The target was a transcriptional regulator with an XRE-family HTH domain, from Burkholderiaceae.

Target sequence: MNTATELLTQIRAATKMSQKALATRLRVSQPTVNRILKGQPDCKGATLTAIVALHAEIATQGRPGSPPVSTAASEVG

Starting nanobody, numbered sequentially along its chain: QLQLVESGGGLVQAGGSMRLSCAASRNIVFLAMGWHRQAPGKQRELVAKIILYNTDYADSVKGRFTISRDNTKNTVYLQMNSLKVEDTAVYYCAAYDYSKKRTYWGQGTQVTVSS

Backbone model:
Amino acid sequence: MNTATELLTQIRAATKMSQKALATRLRVSQPTVNRILKGQPDCKGATLTAIVALHAEIATQGRPGSPPVSTAASEVG
Amino acid sequence: QLQLVESGGGLVQAGGSMRLSCAASRNIVFLAMGWHRQAPGKQRELVAKIILYNTDYADSVKGRFTISRDNTKNTVYLQMNSLKVEDTAVYYCAAYDYSKKRTYWGQGTQVTVSS
Repeated sequence: MNTATELLTQIRAATKMSQKALATRLRVSQPTVNRILKGQPDCKGATLTAIVALHAEIATQGRPGSPPVSTAASEVG
Repeated sequence: QLQLVESGGGLVQAGGSMRLSCAASRNIVFLAMGWHRQAPGKQRELVAKIILYNTDYADSVKGRFTISRDNTKNTVYLQMNSLKVEDTAVYYCAAYDYSKKRTYWGQGTQVTVSS
């Protein structure tokens, strides 16, 4: 089970959030949530980052929190 | 791995109260935690479960037992009120990890309710 699938499975089981609610919270489409939960190939790095952040937030607060305020700055690498 | 250690069991008179504790060796936030019990000669049965903030209870204990958790102490509790002789059993703490599809059990604590 890949990392995104593992973490999202834990989030869904713990919070009982629907795939639609997860999609809204992660700012992705519901089909994207479904693909990740089914273990399908690599999600975007931004999506994995959002899943990791939500997972850490729940681990600290015991519930899903509000989405973080996004930073508009972009980096040129 | 995850270790679960129950405490708080013992002898109590019918109508009395008792609180069980289950200390976990790791963070329990994403685990489904529960209490099961097994009376002599009977099958082990689910008593109460909690995942995050959602709780569920066996019909035989609703209104009398309360499961709760303290994530800062990695501990789950079972408050048992209005105890009956039929509540006599060994009580086991259980944890289920959805990502590993693995159940962890404690050693059990004896609860004996006398009339």

All structures and all effects on binding described here were computed, not measured.

## Variant 1: F30W/I51L/K100R

With F30W/I51L/K100R, predicted binding was stronger, and this became the parent sequence. The starting nanobody had no reliable placement on the target. Now Trp30 in CDR1 lay against target helix residues Gln10, Ile11, Ala14, His55, Ile58 and Ala59, and hydrogen-bonded to His55. Leu51 in CDR2 covered target Ala13 and Ala14, while Arg100 in CDR3 formed a salt bridge with target Glu6. This variant could not separate the swaps' contributions.

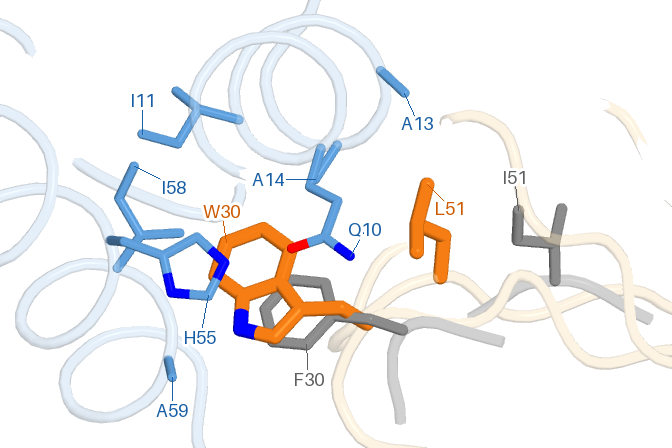
F30W and I51L near target Gln10, Ala13, Ala14 and His55, with old side chains gray, new ones orange and target residues blue. These views use one predicted model apiece and draw its polar contacts as dashes; some don't hold up in repeat predictions, and the text doesn't count them.

## Variant 2: W30S

W30S was predicted to bind far worse. Tryptophan had spanned the target surface from Gln10 to Ala59, whereas the serine variant found no dependable docking position. Serine can form hydrogen bonds, but was probably much too small to cover this largely nonpolar patch.

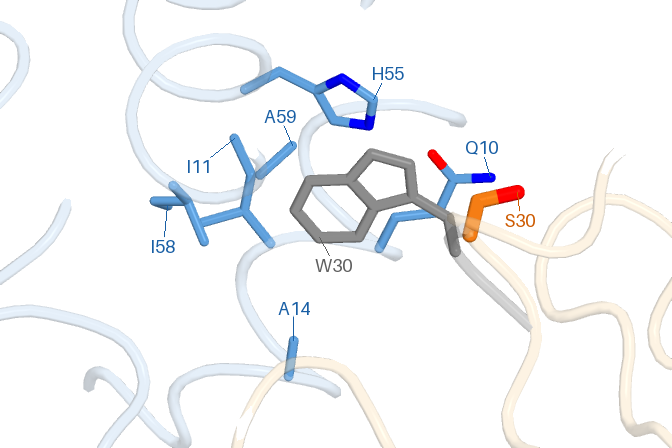
W30S laid onto the parent's pose, near target Gln10, Ile11, His55 and Ile58.

## Variant 3: W30F/L51I/T103V

Predicted affinity decreased with W30F/L51I/T103V, and the binding orientation became uncertain. Two swaps restored starting residues where Trp30 and Leu51 had met around target Ala14; the third replaced binder Thr103, which had no consistent target contact. Arg100 remained, so it apparently could not hold this combination in place.

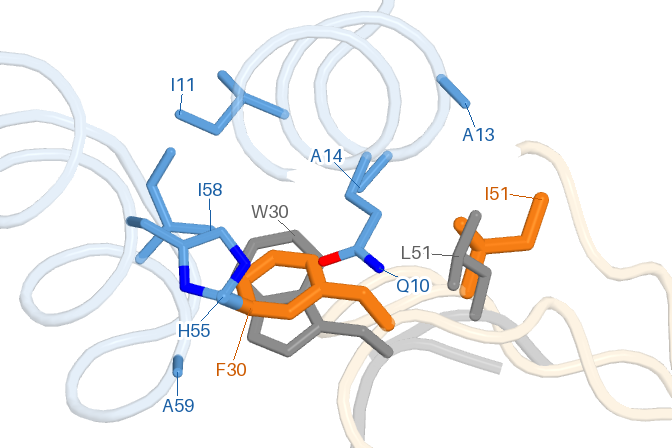
W30F and L51I with target Ala13, Ala14, His55 and Ile58.

## Variant 4: L52F

L52F left predicted binding about the same. Leu52 in CDR2 had rested on target Ala14, and phenylalanine also reached Ile58 and Gly62 as the binder shifted. There seemed to be room for a larger hydrophobic group, but the wider contact brought no clear benefit, and leucine was kept.

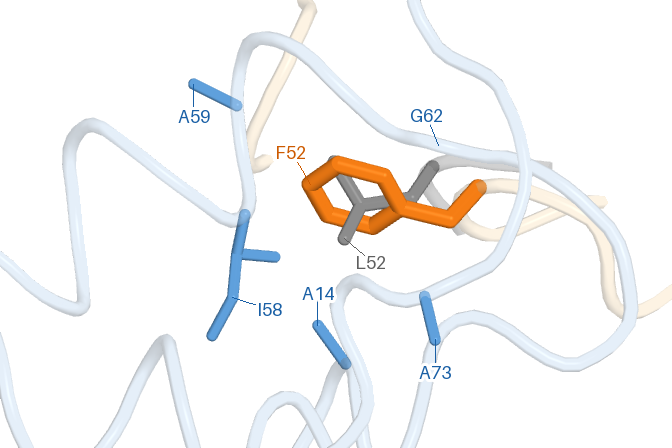
L52F beside target Ala14, Ile58 and Gly62.

## Variant 5: L52D

The modelled interaction got much weaker with L52D. Leucine's contact with target Ala14 gave way to a poorly defined complex. Since phenylalanine had been tolerated, the likely problem was placing a short, charged side chain against a methyl group that could not compensate for its lost hydration.

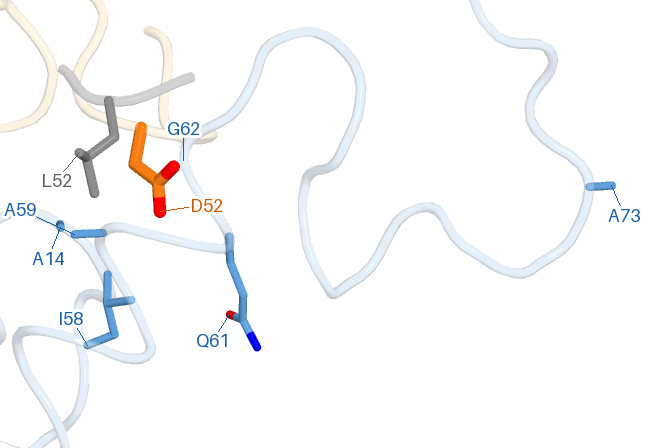
L52D with target Ala14, Ile58, Gln61 and Gly62.

## Variant 6: N54L

N54L sharply decreased predicted affinity. Asn54 in CDR2 had hydrogen-bonded to the backbone of target Ala14, and with leucine the binder could not be placed reliably. Leucine is similar in size but lacks the amide, suggesting that this bond helped position the loop.

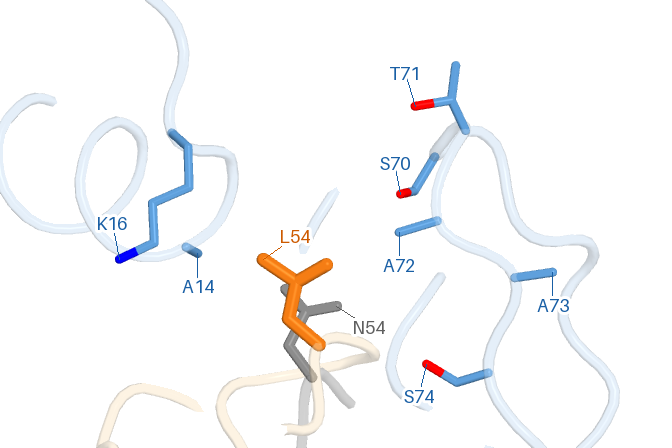
N54L near target Ala14, Lys16 and Ser70 through Ser74.

## Variant 7: W30Y

Predicted binding was far weaker after W30Y, with no convincing arrangement replacing tryptophan's broad packing and its bond to target His55. Tyrosine is also an aromatic hydrogen-bond donor, but its smaller ring and differently placed donor probably could not do both jobs here.

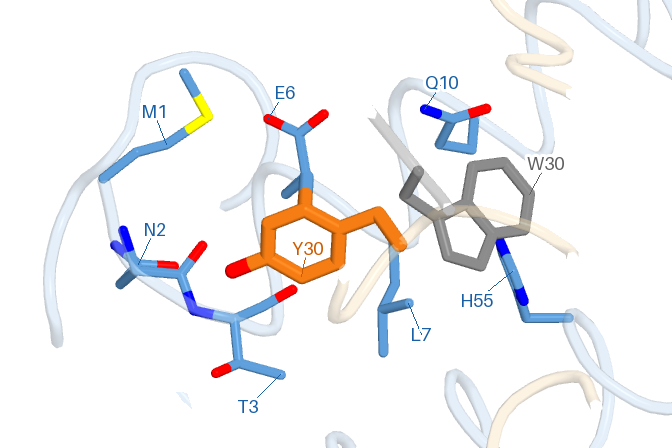
W30Y with target Glu6, Leu7, Gln10 and His55.

## Variant 8: R100V

The R100V variant was predicted to bind worse. It removed the charge that had paired with target Glu6, and the docking became uncertain. Short, branched valine presumably made a poor neighbour for that acidic side chain.

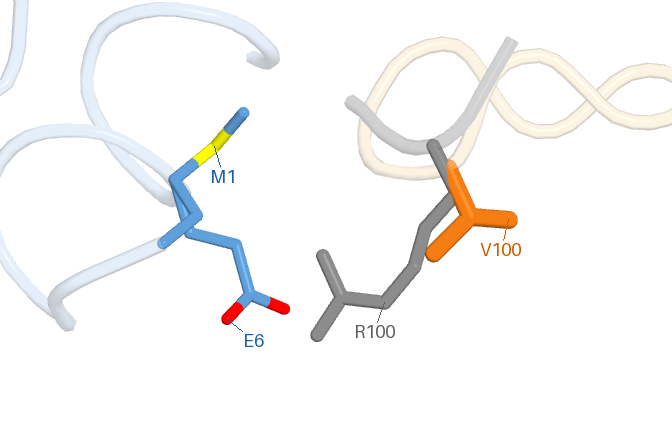
R100V alongside target Met1 and Glu6.

## Variant 9: R100K

With R100K, predicted affinity was essentially unchanged. The binder moved, and lysine made no lasting target contact in place of arginine's bridge to Glu6. That bridge thus seemed dispensable in this parent, pointing to F30W, I51L or both as the main source of the first gain. Lysine may have fared better than valine by keeping a positive charge, though the contacts did not establish this. Arg100 stayed.

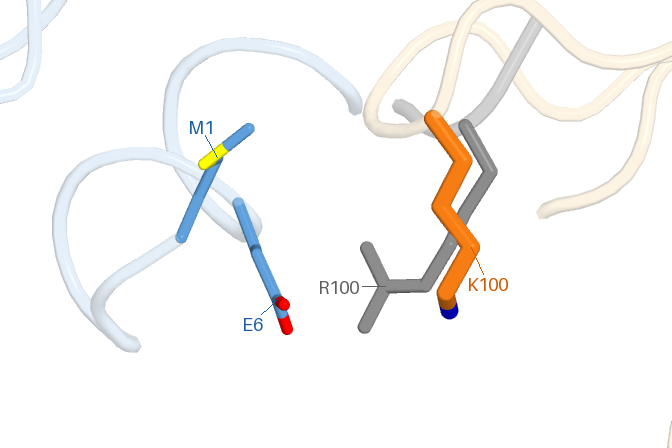
R100K alongside target Met1 and Glu6.

## Variant 10: Y53K

Y53K increased predicted affinity and was carried into the parent sequence. Tyr53 in CDR2 had leaned on target Gly62 and Arg63; after a shift in pose, lysine touched only Gly62. No new salt bridge or hydrogen bond appeared at this position, so its contacts did not explain the gain.

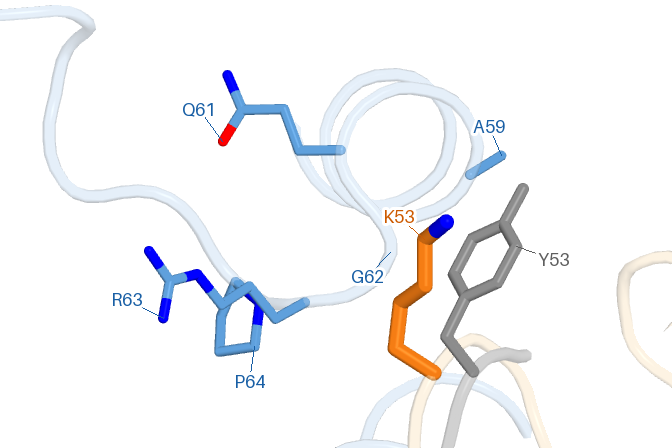
Y53K near target Gln61, Gly62 and Arg63.

## Variant 11: S99P

S99P made the modelled interaction much stronger and joined the parent sequence. Ser99 in CDR3 had contacted target Met1 and Glu6. Proline kept these and added Thr9 and Gln10 as the binder repositioned. Its compact ring probably fitted closely against the helix, and its restricted backbone may also have steadied the loop.

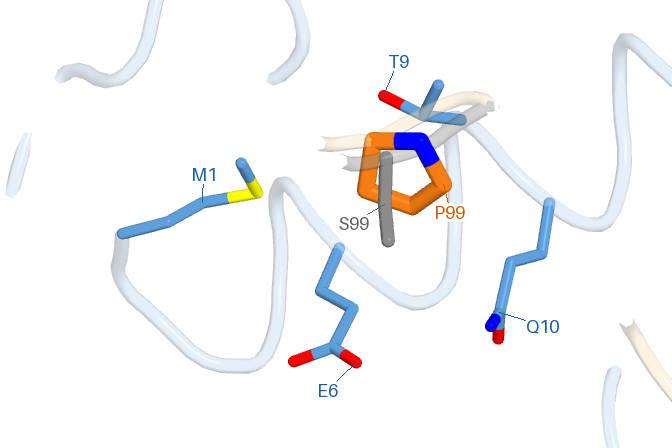
S99P with target Met1, Glu6, Thr9 and Gln10.

## Variant 12: P99Y

After P99Y, predicted affinity decreased steeply. In an altered pose, tyrosine hydrogen-bonded to the backbone of target Asn2 and lay against Thr5 and Glu6, giving up Met1, Thr9 and Gln10. The new bond apparently could not make up for losing proline's fit or rigidity.

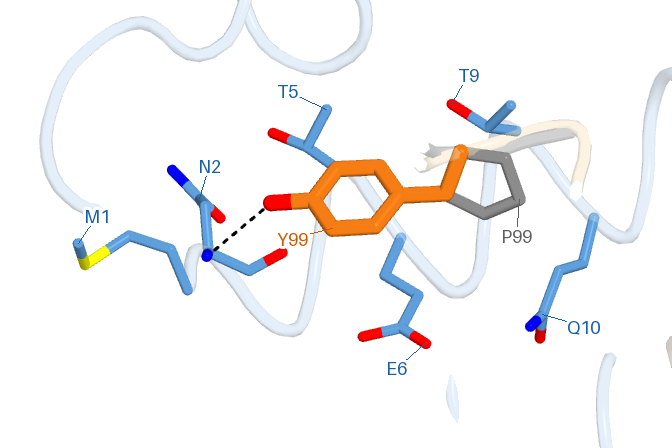
P99Y among target Asn2, Thr5, Glu6, Thr9 and Gln10.

## Variant 13: L51F/K53S/P99D

The combination L51F/K53S/P99D was predicted to bind much worse and gave no well-defined complex. Phenylalanine added bulk where Leu51 had met target Ala13 and Ala14, while serine replaced a lysine that by now only grazed target Gln61 and Gly62. Aspartate removed the proline ring and risked repelling target Glu6. That was a plausible cause, but none of these swaps was tested alone.

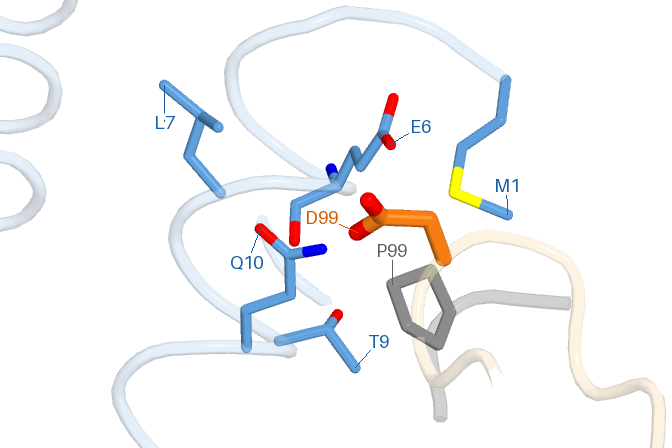
P99D laid onto the parent's pose, near target Met1, Glu6, Thr9 and Gln10.

## Variant 14: W30Y

W30Y, now in the parent carrying Lys53 and Pro99, again made predicted binding far weaker. Without tryptophan between target Ile11, His55 and their neighbours, the binder's position was unresolved. The gains elsewhere had seemingly not reduced its reliance on this side chain.

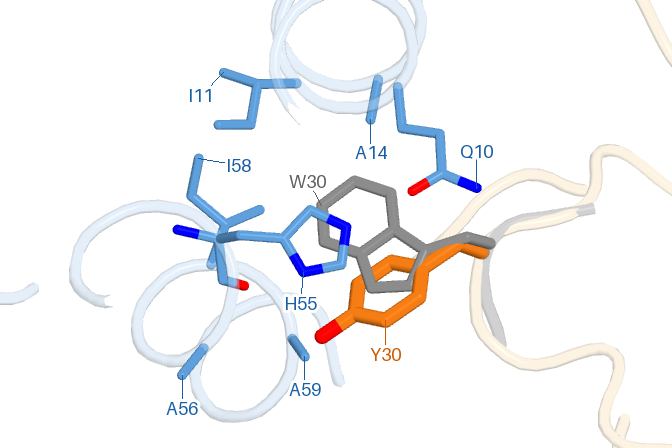
W30Y superimposed on the parent's pose, with target Ile11, Ala14, His55 and Ile58.

## Variant 15: W30H

The modelled interaction got far weaker with W30H, and no trustworthy pose emerged. Histidine has a ring NH that might, like tryptophan's, bond to target His55. However, it is smaller and more polar, and probably could not replace the packing against target Ile11, Ala14 and Ile58.

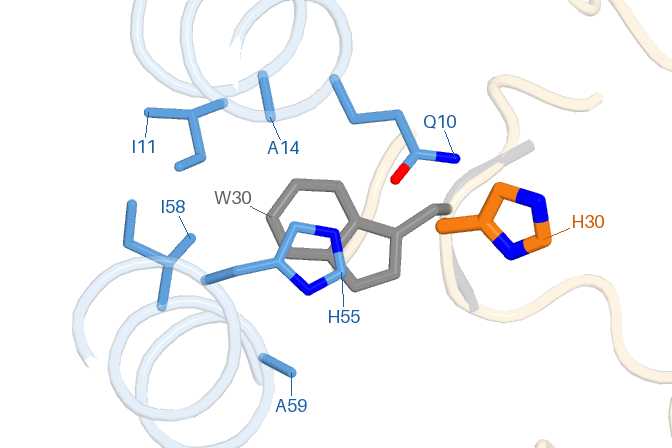
W30H superimposed on the parent's pose, with target Gln10, Ile11, His55 and Ile58.

## Variant 16: R100K

Repeating R100K in the updated parent decreased predicted affinity. As before, the pose moved and the salt bridge to target Glu6 disappeared without a stable replacement. The swap had been neutral before Lys53 and Pro99 arrived, so arginine's value appeared to depend on context. Perhaps the adjacent proline positioned it to better effect.

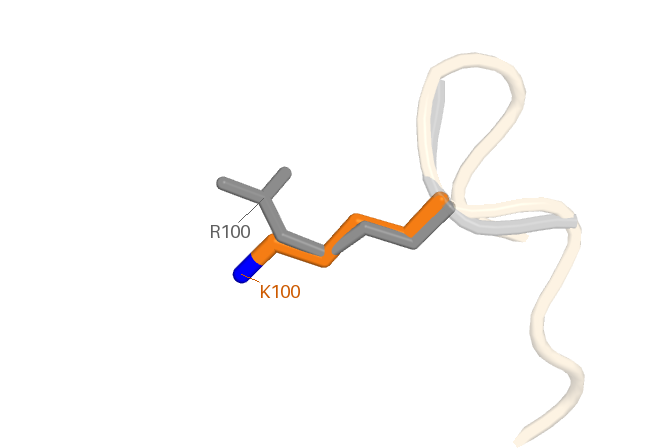
R100K with the parent laid onto the new pose and no target residue close enough to be drawn.

## Variant 17: V29L/L52V/Y98I

Predicted binding was weaker with V29L/L52V/Y98I. Leu29 in CDR1 pressed against target Ala59, which valine had only brushed. Val52 contacted target Gly62 instead of Ala14, and Ile98 in CDR3 sat on target Ala13 as tyrosine had. Losing the Ala14 contact or the aromatic ring might have been responsible, but the effects could not be separated.

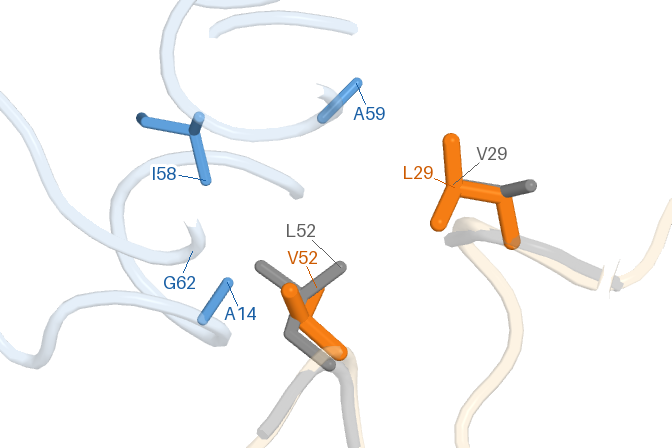
L52V and V29L near target Ala14, Ile58, Ala59 and Gly62.

## Variant 18: P99H

P99H brought a large decrease in predicted affinity. Proline had nestled against target Met1, Glu6, Thr9 and Gln10, but the histidine variant had no clear binding mode. Together with serine and tyrosine, this suggested that proline's shape or backbone constraint mattered more than size or hydrogen bonding.

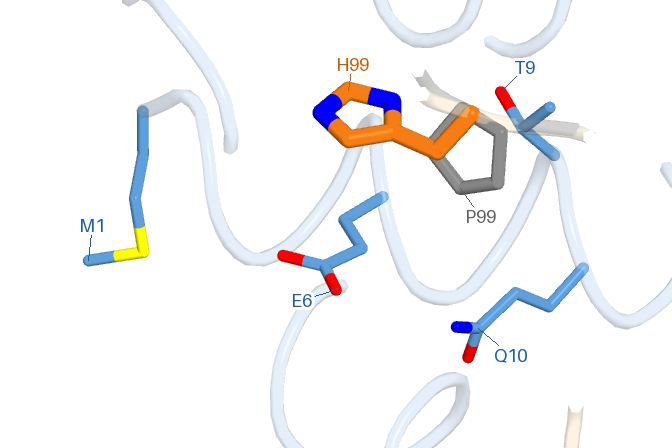
P99H with target Met1, Glu6, Thr9 and Gln10.

## Variant 19: W30F

On its own, W30F was predicted to bind far worse, leaving the binder without a reliable placement. Phenylalanine offered less surface for the target patch around Ile11 and Ile58, and no donor for His55. This isolated reversal supported a major role for F30W among the first swaps.

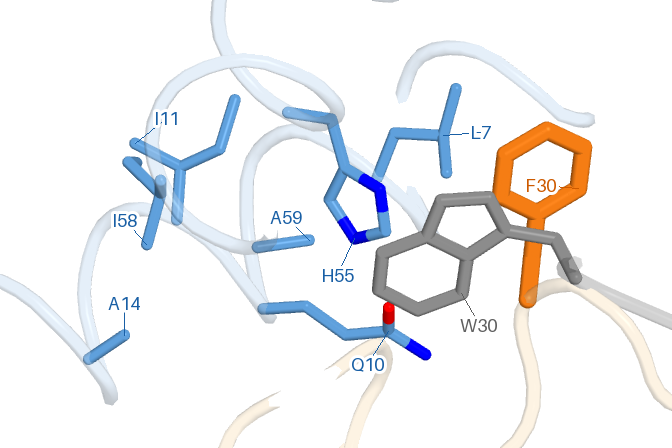
W30F near target Gln10, Ile11, His55 and Ile58.

## The resulting design and its interface

Variant 11, carrying F30W/I51L/Y53K/S99P/K100R, was the best overall. It was predicted to bind far better than the starting nanobody, although confidence in its modelled interface was only moderate.

Final sequence: QLQLVESGGGLVQAGGSMRLSCAASRNIVWLAMGWHRQAPGKQRELVAKILLKNTDYADSVKGRFTISRDNTKNTVYLQMNSLKVEDTAVYYCAAYDYPRKRTYWGQGTQVTVSS

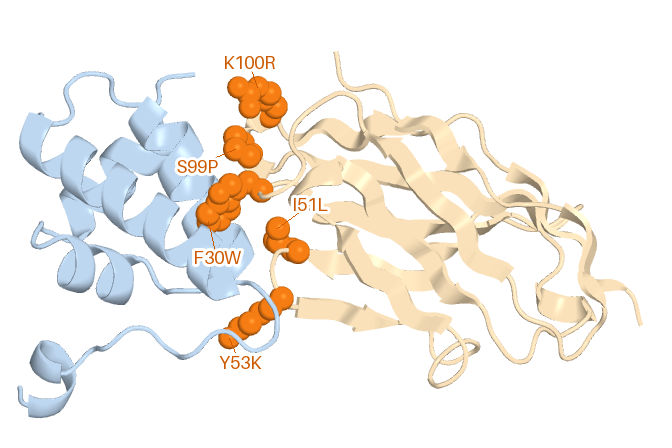
The whole final complex, with the target pale blue, the binder pale orange and side chains that differ from the start as orange spheres.

The predictions favored a binder anchored by tryptophan at position 30, covering target Gln10, Ile11, Ala14, His55, Ile58 and Ala59 and hydrogen-bonding to His55. Around target Ala13 and Ala14, they favored a hydrophobic leucine or phenylalanine at binder position 52 and an asparagine at 54 to engage the backbone. Binder Leu51 and Tyr98 completed that packing, though neither was varied alone. At the edge, lysine was preferred to tyrosine at 53 for unclear reasons. Near the target's N-terminus, the preferred pair was a compact, rigid Pro99 against the helix and a long, positive Arg100 reaching target Glu6.

The swaps to avoid, by these predictions, were smaller side chains at 30, even aromatic ones, aspartate at 52, loss of the amide at 54, and bulky aromatics at 99. Valine at 100 was also disfavored, as was lysine there once Lys53 and Pro99 were in place.